User: What is the target, and where does the binder sit on it? These are the sequences.

Target: MRKSSILDELSELEDKRLKLYKKMLEISHRQLEYVDSGQFKHFYQSIEQKGEIIGEIEKNNKQWKKVCAAGKVNSFADISQVLNKEENNSWLERAQEIVMAIKEIEHLQVNIEELFVKEHKQYLDGVGKAYFGREVLKGYKRGMAVPVKPSPRFVDEDS

Starting binder: MDEEEEAEYKSLRKTLKKAKEAVEKALKEIEEDDDDDDEDKEEELIPAIVLFLRAVRNVLRLQLKVLIMQPNN

The predicted pose of the binder on its target:
């Protein structure tokens, strides 16, 4: 078993993971802008993009576990022991960037949700349930006008 | 991640999938037809979006645990 090949694979997975969270952070910033400016069609489309990125992160996590099993990596200490000081610092910096991005996305999620709920309270009054389904939505008030211009070529290419 | 957290993660994944499907369905119906009777479509979409947003927060919390393999303690 070659340790350097395992470490290269884990490093590539970490780089990909960082890019995915940065992309999610960008989408989250746009979502707040869309909700704040009433561009709800764009906001709805961004939901699909975010779900796709979450799926890619989950694929990354599965591959991470496979590579760790193949390399008998059970902890960060197993990685840290074979890296020099500069490599350890670089690895930790990327991990810290990922953690910071996640925390920032979480803060944005709170703000997005609060503003979205505030803007759509009439559709949510009387629902009383924490899940969705047709039976809870029938007969409610007219919706607000949404911008009609759909995102041009949206969708697809997931997975 | 222990077994309870794994089950929570799977449940959140189902919630995200359902919310994503509801968004896709509603967007498709809005683009397809009808002049401007979009009230039913938004009534269906808005709770799904709220559920999605809340599920994302919880997924991020669990993903953070996965990313921290074994820091010092």
């Amino acid at each position: 078993m070659r340790k350097s090949s395992i470490l290269d694979e884990l490093s590539e997975l970490e780089d990909k993971r960082l890019k995915l969270y940065k992309k999610m952070l960008e989408i989250s910033h746009r979502q707040l802008e869309y909700v704040d400016s009433g561009q709800f069609k764009h906001f709805y489309q961004s939901i699909e993009q975010k779900g796709e990125i979450i799926g890619e992160i989950e694929k990354n996590n599965k591959q991470w576990k496979k590579v760790c099993a193949a390399g008998k990596v059970n902890s960060f200490a197993d990685i840290s022991q074979v890296l020099n000081k500069e490599e350890n610092n670089s690895w930790l910096e990327r991990a810290q960037e990922i953690v910071m991005a996640i925390k920032e996305i979480e803060h944005l999620q709170v703000n997005i949700e609060e503003l979205f709920v505030k803007e759509h309270k009439q559709y949510l009054d009387g629902v009383g349930k924490a899940y969705f389904g047709r039976e809870v939505l029938k007969g409610y008030k007219r919706g607000m006008a949404v911008p009609v211009k759909p995102s041009p070529r949206f969708v697809d290419e997931d997975s | 991640m222990d077994e309870e957290e794994e089950a929570e993660y799977k449940s959140l994944r189902k919630t995200l999938k359902k919310a994503k499907e509801a968004v896709e369905k509603a967007l498709k119906e809005i683009e397809e037809d009808d002049d401007d009777d979009d009230e039913d479509k938004e009534e269906e979409l808005i709770p799904a979006i709220v559920l999605f947003l809340r599920a994302v927060r919880n997924v991020l919390r669990l993903q953070l645990k996965v990313l921290i393999m074994q820091p010092n303690n």

Model: The target is FlgN from Proteinivorax, possibly just one domain of it. Its site is mostly helical, with nonpolar side chains flanked by charged ones. The 73-residue minibinder lays its first helix along target Y44, I54 and E58, and its second along target F43, I102, E113 and F116. All structures and binding effects here are computed predictions, not measurements. Each variant is compared with the baseline, the best design up to that point.

User: Is the E43->Q + Q70->L variant a weaker or stronger partner?

Model: Neither, by prediction, so the baseline stays. Binder position 43, in the second helix, trades target Y123 for V127, while binder loop position 70 gives up only glancing contacts.

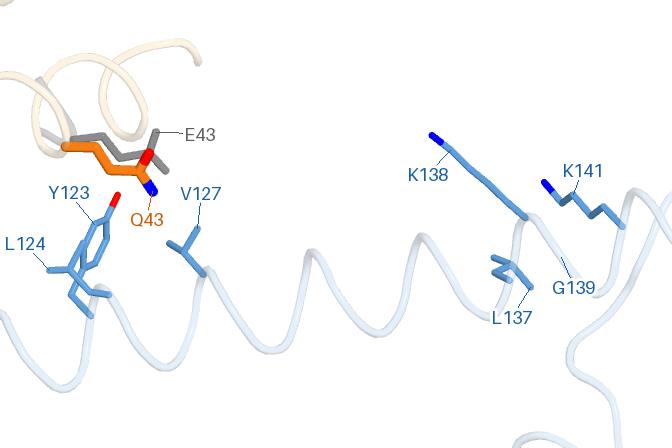
E43->Q near target Y123 and V127, with the old side chain gray, the new one orange and target residues blue. These views use one predicted model apiece and draw its polar contacts as dashes; the text follows the consensus of the predictions, so the two can differ.

User: Would E24->D + E43->L lose grip on the target?

Model: No, its predicted grip is about the same, and neither mutation is kept. The shorter binder D24, in the first helix, stops packing against target E48 but leaves the two negative charges close. Binder L43 leaves target Y123 for V127 and R134.

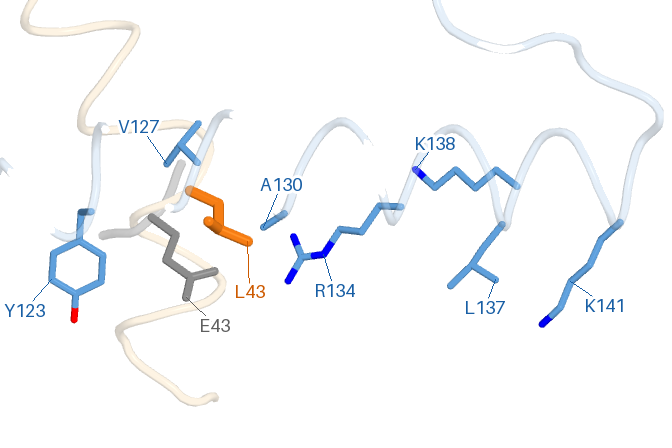
E43->L with target Y123, V127 and R134.

User: True or false: E24->N + I46->M + L60->W would favor binding.

Model: False; it is predicted to disfavor binding greatly and is dropped. No reliable pose emerges. In the baseline, binder I46 rests against target F116, H120, Y123 and L124, and binder L60 against target M24, I102 and I105. Tryptophan may overfill the latter patch, though its effect is not isolated.

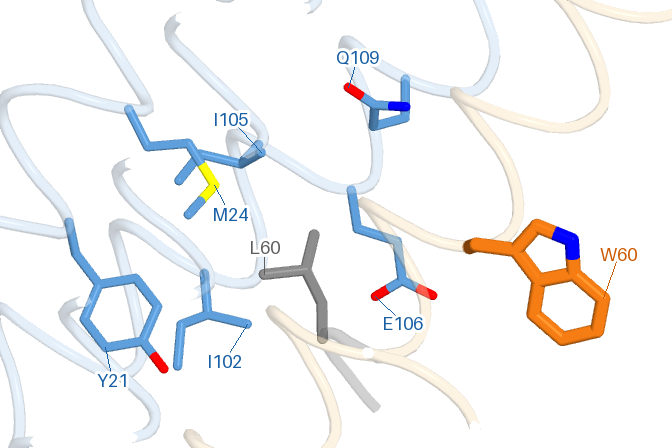
L60->W laid onto the earlier pose, among target M24, I102 and I105.

User: Verdict on F52->Y + V66->H + Q70->Y?

Model: Neutral in the prediction, so the baseline holds. In a shifted pose, binder Y52 keeps target I47 but loses target K50 and G51. Binder Y70 reaches target W64 without a net benefit, and binder position 66 still has no lasting contact.

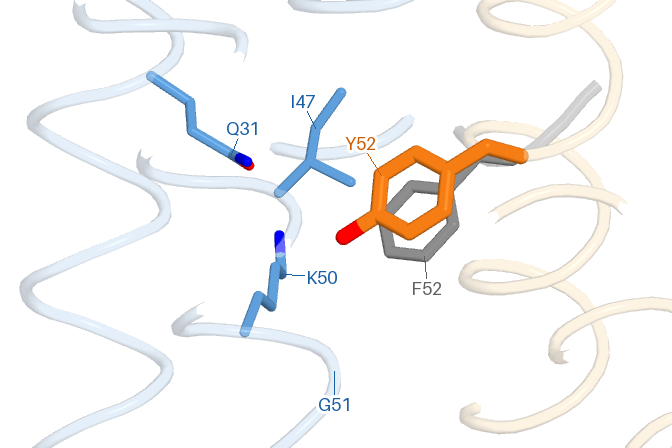
F52->Y beside target I47, K50 and G51.

User: Does K25->E + F52->M make a weaker or stronger partner?

Model: Apparently neither, as modelled, and it is set aside. Binder position 25 stays off the interface. The flexible binder M52 keeps target I47 and exchanges target K50 and G51 for Y44, suggesting that a ring is not essential here.

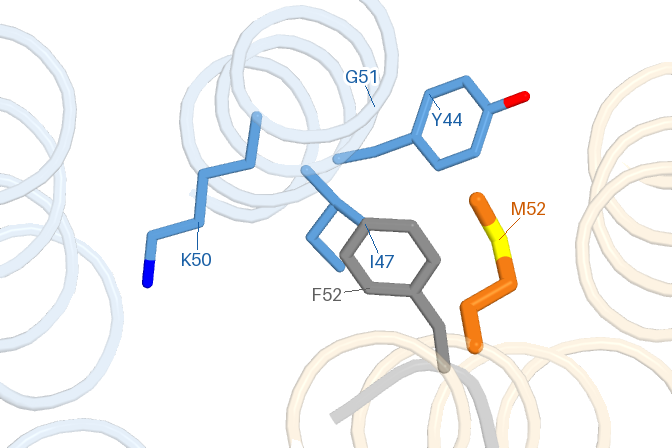
F52->M with target Y44, I47, K50 and G51.

User: If I49->P + R54->S + M69->Q were made, would it lose grip?

Model: Yes, its grip is expected to loosen, so it is discarded. Binder P49 still meets target F43, Y44 and F116, but proline may distort the second helix. Binder S54 replaces a salt bridge to target E113 with a backbone hydrogen bond, which could also matter. Binder position 69 has no stable contact either way.

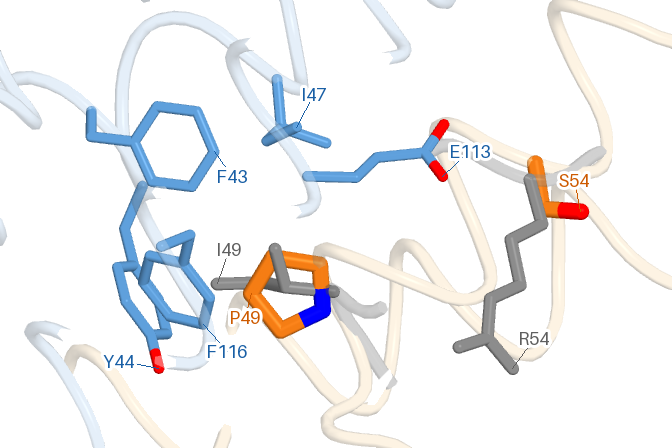
I49->P + R54->S with target F43, Y44, E113 and F116.

User: True or false: L27->W + L60->K would favor binding.

Model: False; predicted binding is far worse, and the baseline stands. The variant cannot be placed with confidence. Binder L27 originally lies against target Y44, where tryptophan adds bulk. Binder K60 would bring a charge to nonpolar target M24, I102 and I105, plausibly at a high cost in lost hydration.

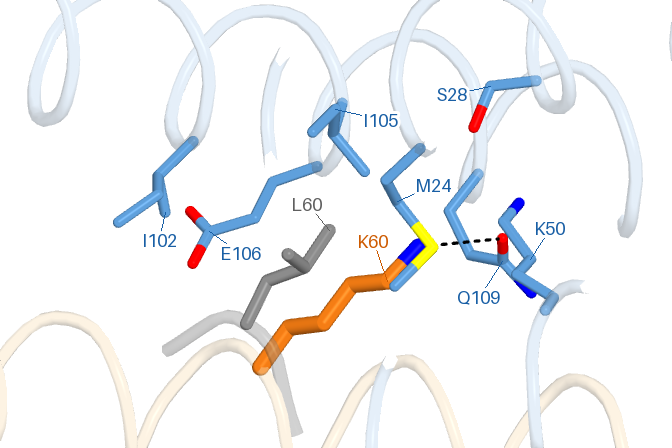
L60->K among target M24, I102 and I105.

User: Verdict on E31->L + I49->Y + R54->H?

Model: Strongly detrimental, as computed, and rejected. There is no trustworthy pose to inspect. Binder E31 has no steady contact to lose, but binder Y49 may crowd target F43, Y44 and F116, and the mostly uncharged binder H54 probably forfeits the salt bridge to target E113.

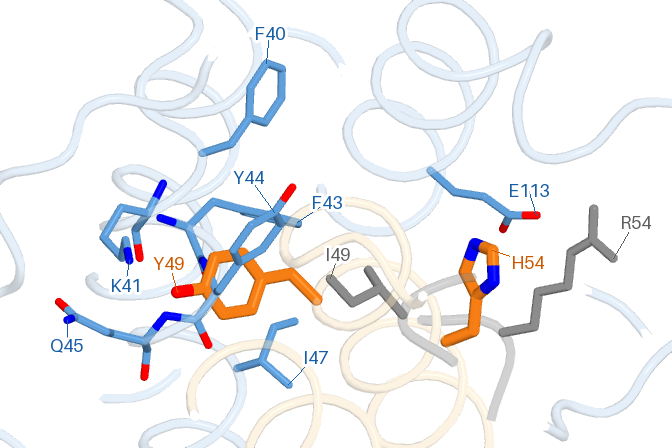
I49->Y + R54->H laid onto the earlier pose, near target F43, Y44 and E113.

User: Is P47->I + I49->T a weaker or stronger partner?

Model: Stronger, the prediction says, and it becomes the baseline. The smaller binder T49 retains target F43, Y44 and F116. Binder position 47 leaves target L124 and only grazes target V127 and V136. As the pose shifts, binder L53 gains target F116 and binder K20 gains target E48. Removing proline may steady the second helix, but neither mutation can be credited alone.

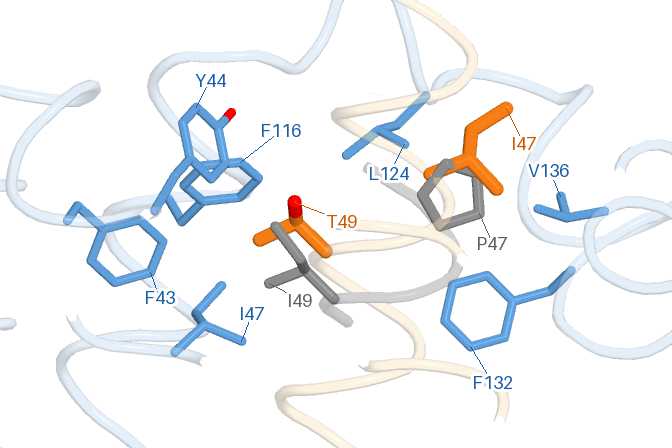
P47->I + I49->T with target F43, Y44, F116 and L124.

User: Would A22->K + E43->A + R61->T loosen the grip?

Model: No, the modelled grip hardly changes, and none is carried forward. Binder position 22 keeps target Y140, while binder A43 loses target Y123. Binder T61 hydrogen-bonds to target E106, perhaps compensating for arginine's lost salt bridge.

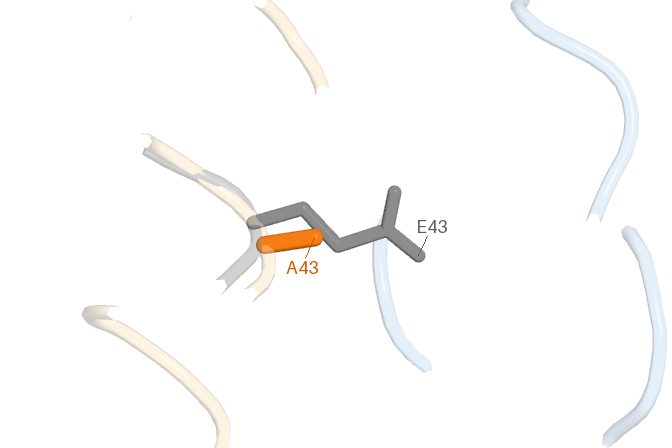
E43->A, with the old binder laid onto the new pose and no target residue near enough to draw.

User: True or false: E6->D + I47->M + F52->K would favor binding.

Model: False; it is expected to disfavor binding sharply and is dropped. Binder D6 loses the salt bridge to target K65, and binder M47 finds no steady partner. Binder K52 still meets target I47, but its charge probably suits that nonpolar neighbor poorly. The pose moves, separating binder L16 from target I54 and binder T49 from target F43.

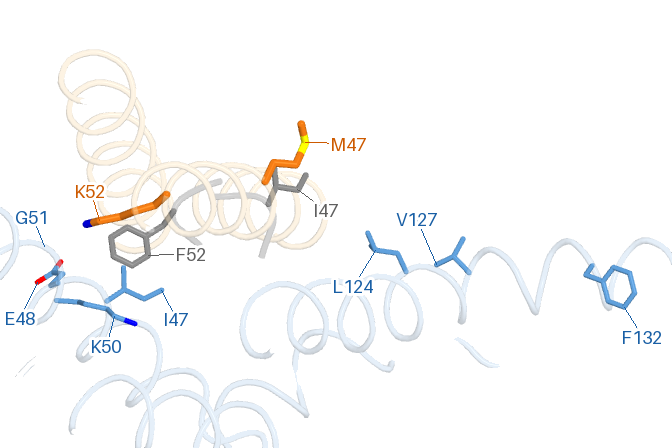
I47->M + F52->K with target I47, K50 and V127.

User: Verdict on I47->F + R54->N?

Model: Predicted neutral, leaving the baseline in place. Binder F47 settles against target F132 and V136, while binder N54 gives up the salt bridge to target E113. The gain and loss may cancel, or both may be minor.

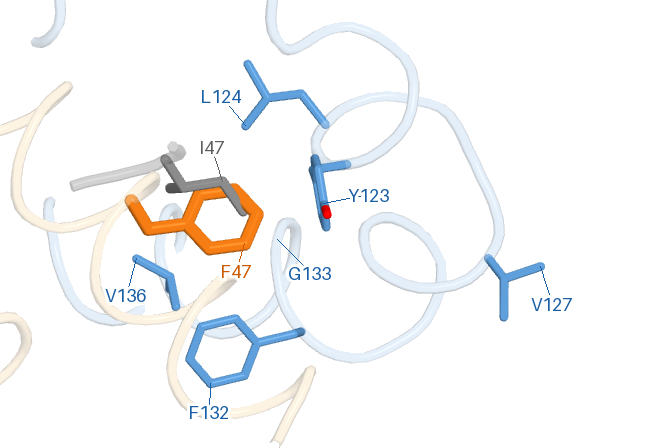
I47->F near target F132 and V136.

User: Does L64->V + L67->Y give a weaker or stronger partner?

Model: Neither, as computed, so it is not kept. Late in the second helix, the shorter binder V64 holds target I102 but loses target V99 and K103. Binder Y67 leaves target Y21, hydrogen-bonds to target E14 and spreads onto target A95, I98 and V99, possibly making up the difference.

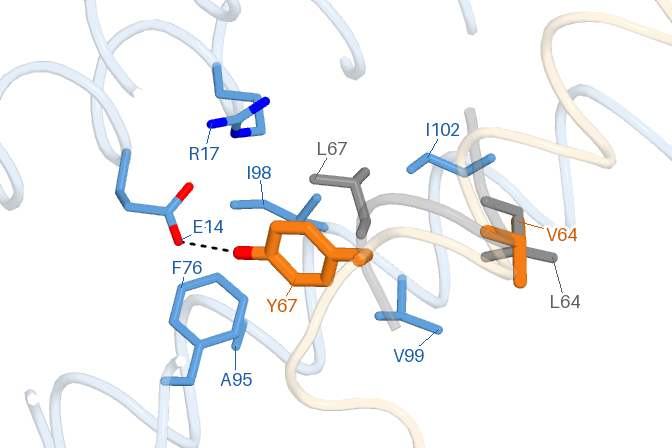
L64->V + L67->Y with target E14, R17, V99 and I102.

User: Would E31->Y + A48->F + T49->Y lose grip?

Model: Yes, its predicted grip loosens greatly, and it is rejected. No dependable pose results. In the baseline, binder E31 is off the interface and binder A48 merely brushes target Y140, whereas binder T49 nestles against target F43, Y44 and F116. Both variants with binder Y49 fare badly, which suggests limited room, though each carries other mutations.

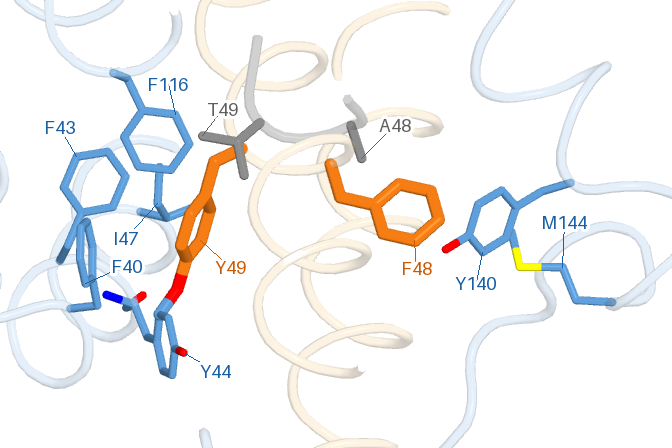
A48->F + T49->Y with target F43, Y44, F116 and Y140.

User: True or false: E39->Y + I47->F would favor binding.

Model: False; predicted binding is essentially unaffected, and the baseline remains. Binder Y39 turns a faint contact with target Y123 into packing, and binder F47 now leans on target L124. The contacts do not explain why this brings no gain.

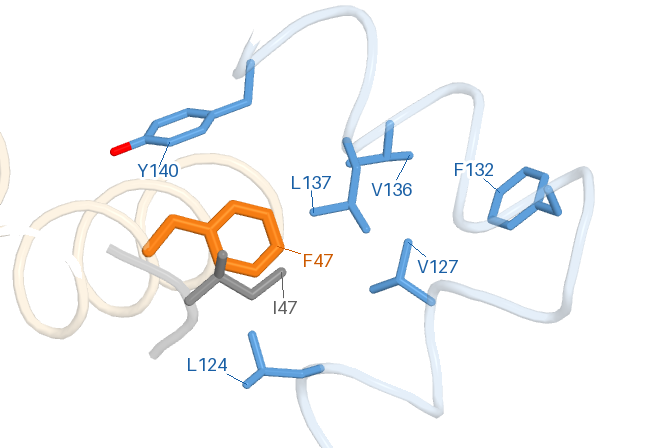
I47->F beside target L124, V127 and V136.

User: Verdict on R13->Y + I68->E?

Model: Beneficial by prediction, and both join the baseline. Binder R13, in the first helix, forms a salt bridge with target E58 but sits near the positive target K62. Tyrosine removes both interactions and packs against target I54 and E58. Binder position 68 goes from skimming target V99 to a salt bridge with target K103. Either change could account for the gain.

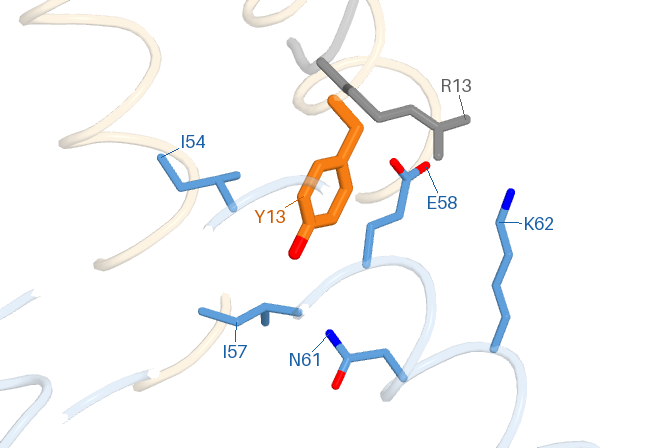
R13->Y with target I54, E58 and K62.

User: Is E6->Y + Y9->F + E43->R a weaker or stronger partner?

Model: Stronger, it appears from the prediction, and all three are kept. Binder Y6 gives up a salt bridge to target K65 but lies across target E58, N61, K62 and K65, hydrogen-bonding to that glutamate. Binder position 9 goes from grazing target N61 to packing against target E58. The carbon stretches of these polar side chains may offer rings a good surface. Binder R43 also hydrogen-bonds to the backbone of target Y123, so the credit cannot be assigned.

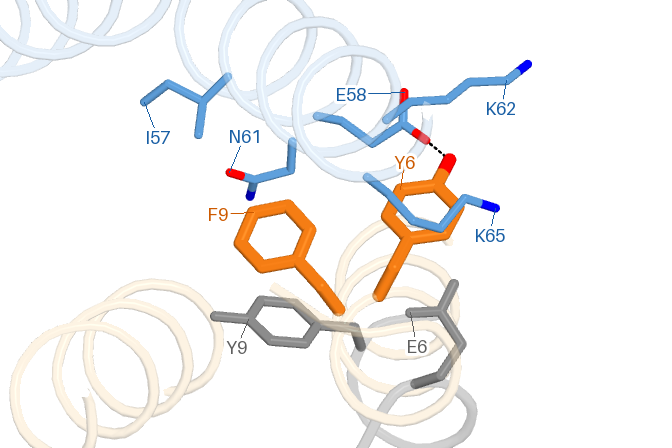
E6->Y + Y9->F with target E58, N61, K62 and K65.

User: If V56->D + L67->A were made, would it lose grip?

Model: Yes, the computed grip loosens, so the baseline stays. Binder D56 gains a salt bridge to target K50 and a hydrogen bond to target Q109, but loses target I54. Those bonds may not repay the cost of stripping water from aspartate. Binder A67 scarcely reaches target V99, where leucine packs, and binder Y6 loses target E58 and N61.

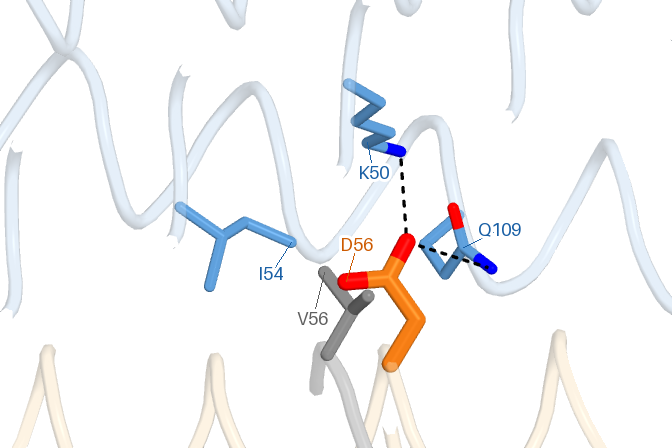
V56->D with target K50, I54 and Q109.

User: Which design comes out best overall?

Model: The one carrying E6->Y + Y9->F + R13->Y + E43->R + P47->I + I49->T + I68->E. It is predicted to bind far better than the start, with a confidently modelled interface.

Final binder: MDEEEYAEFKSLYKTLKKAKEAVEKALKEIEEDDDDDDEDKERELIIATVLFLRAVRNVLRLQLKVLEMQPNN

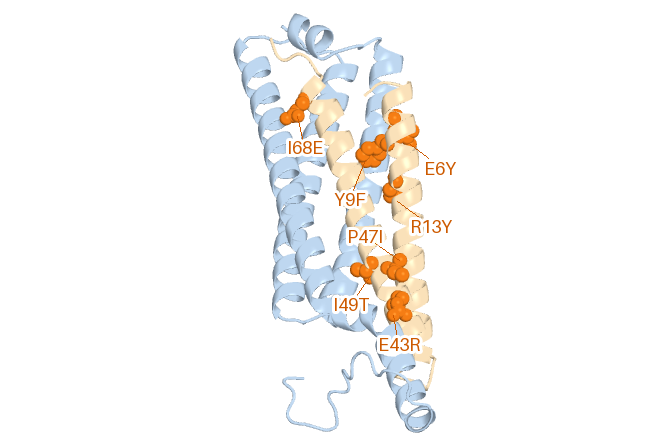
The final complex, with the target pale blue, the binder pale orange and side chains that differ from the start as orange spheres.

User: What does this target want from a binder?

Model: The predictions favor a largely nonpolar second helix, with binder I46, V50 and L53 around target F116, binder V56 on target I54, and binder L60 and L64 around target I102. Binder position 49 seems to need a compact side chain such as threonine or isoleucine, while position 52 accepts phenylalanine, tyrosine or methionine.

Alongside that core they favor complementary charges: binder R54 and R57 with target E113, binder R61 with target E106, binder E68 with target K103, and binder K20 with target E48. On the first helix, they favor aromatic rings at binder positions 6, 9 and 13, around target E58. Binder positions 43 and 70 tolerate varied side chains.

The predictions argue against tyrosine or proline at binder position 49, lysine at 52, aspartate at 56, and tryptophan or lysine at 60. Each appears only with other mutations, so these are inferences, but together they suggest keeping charge, excess bulk and helix breakers out of the nonpolar core.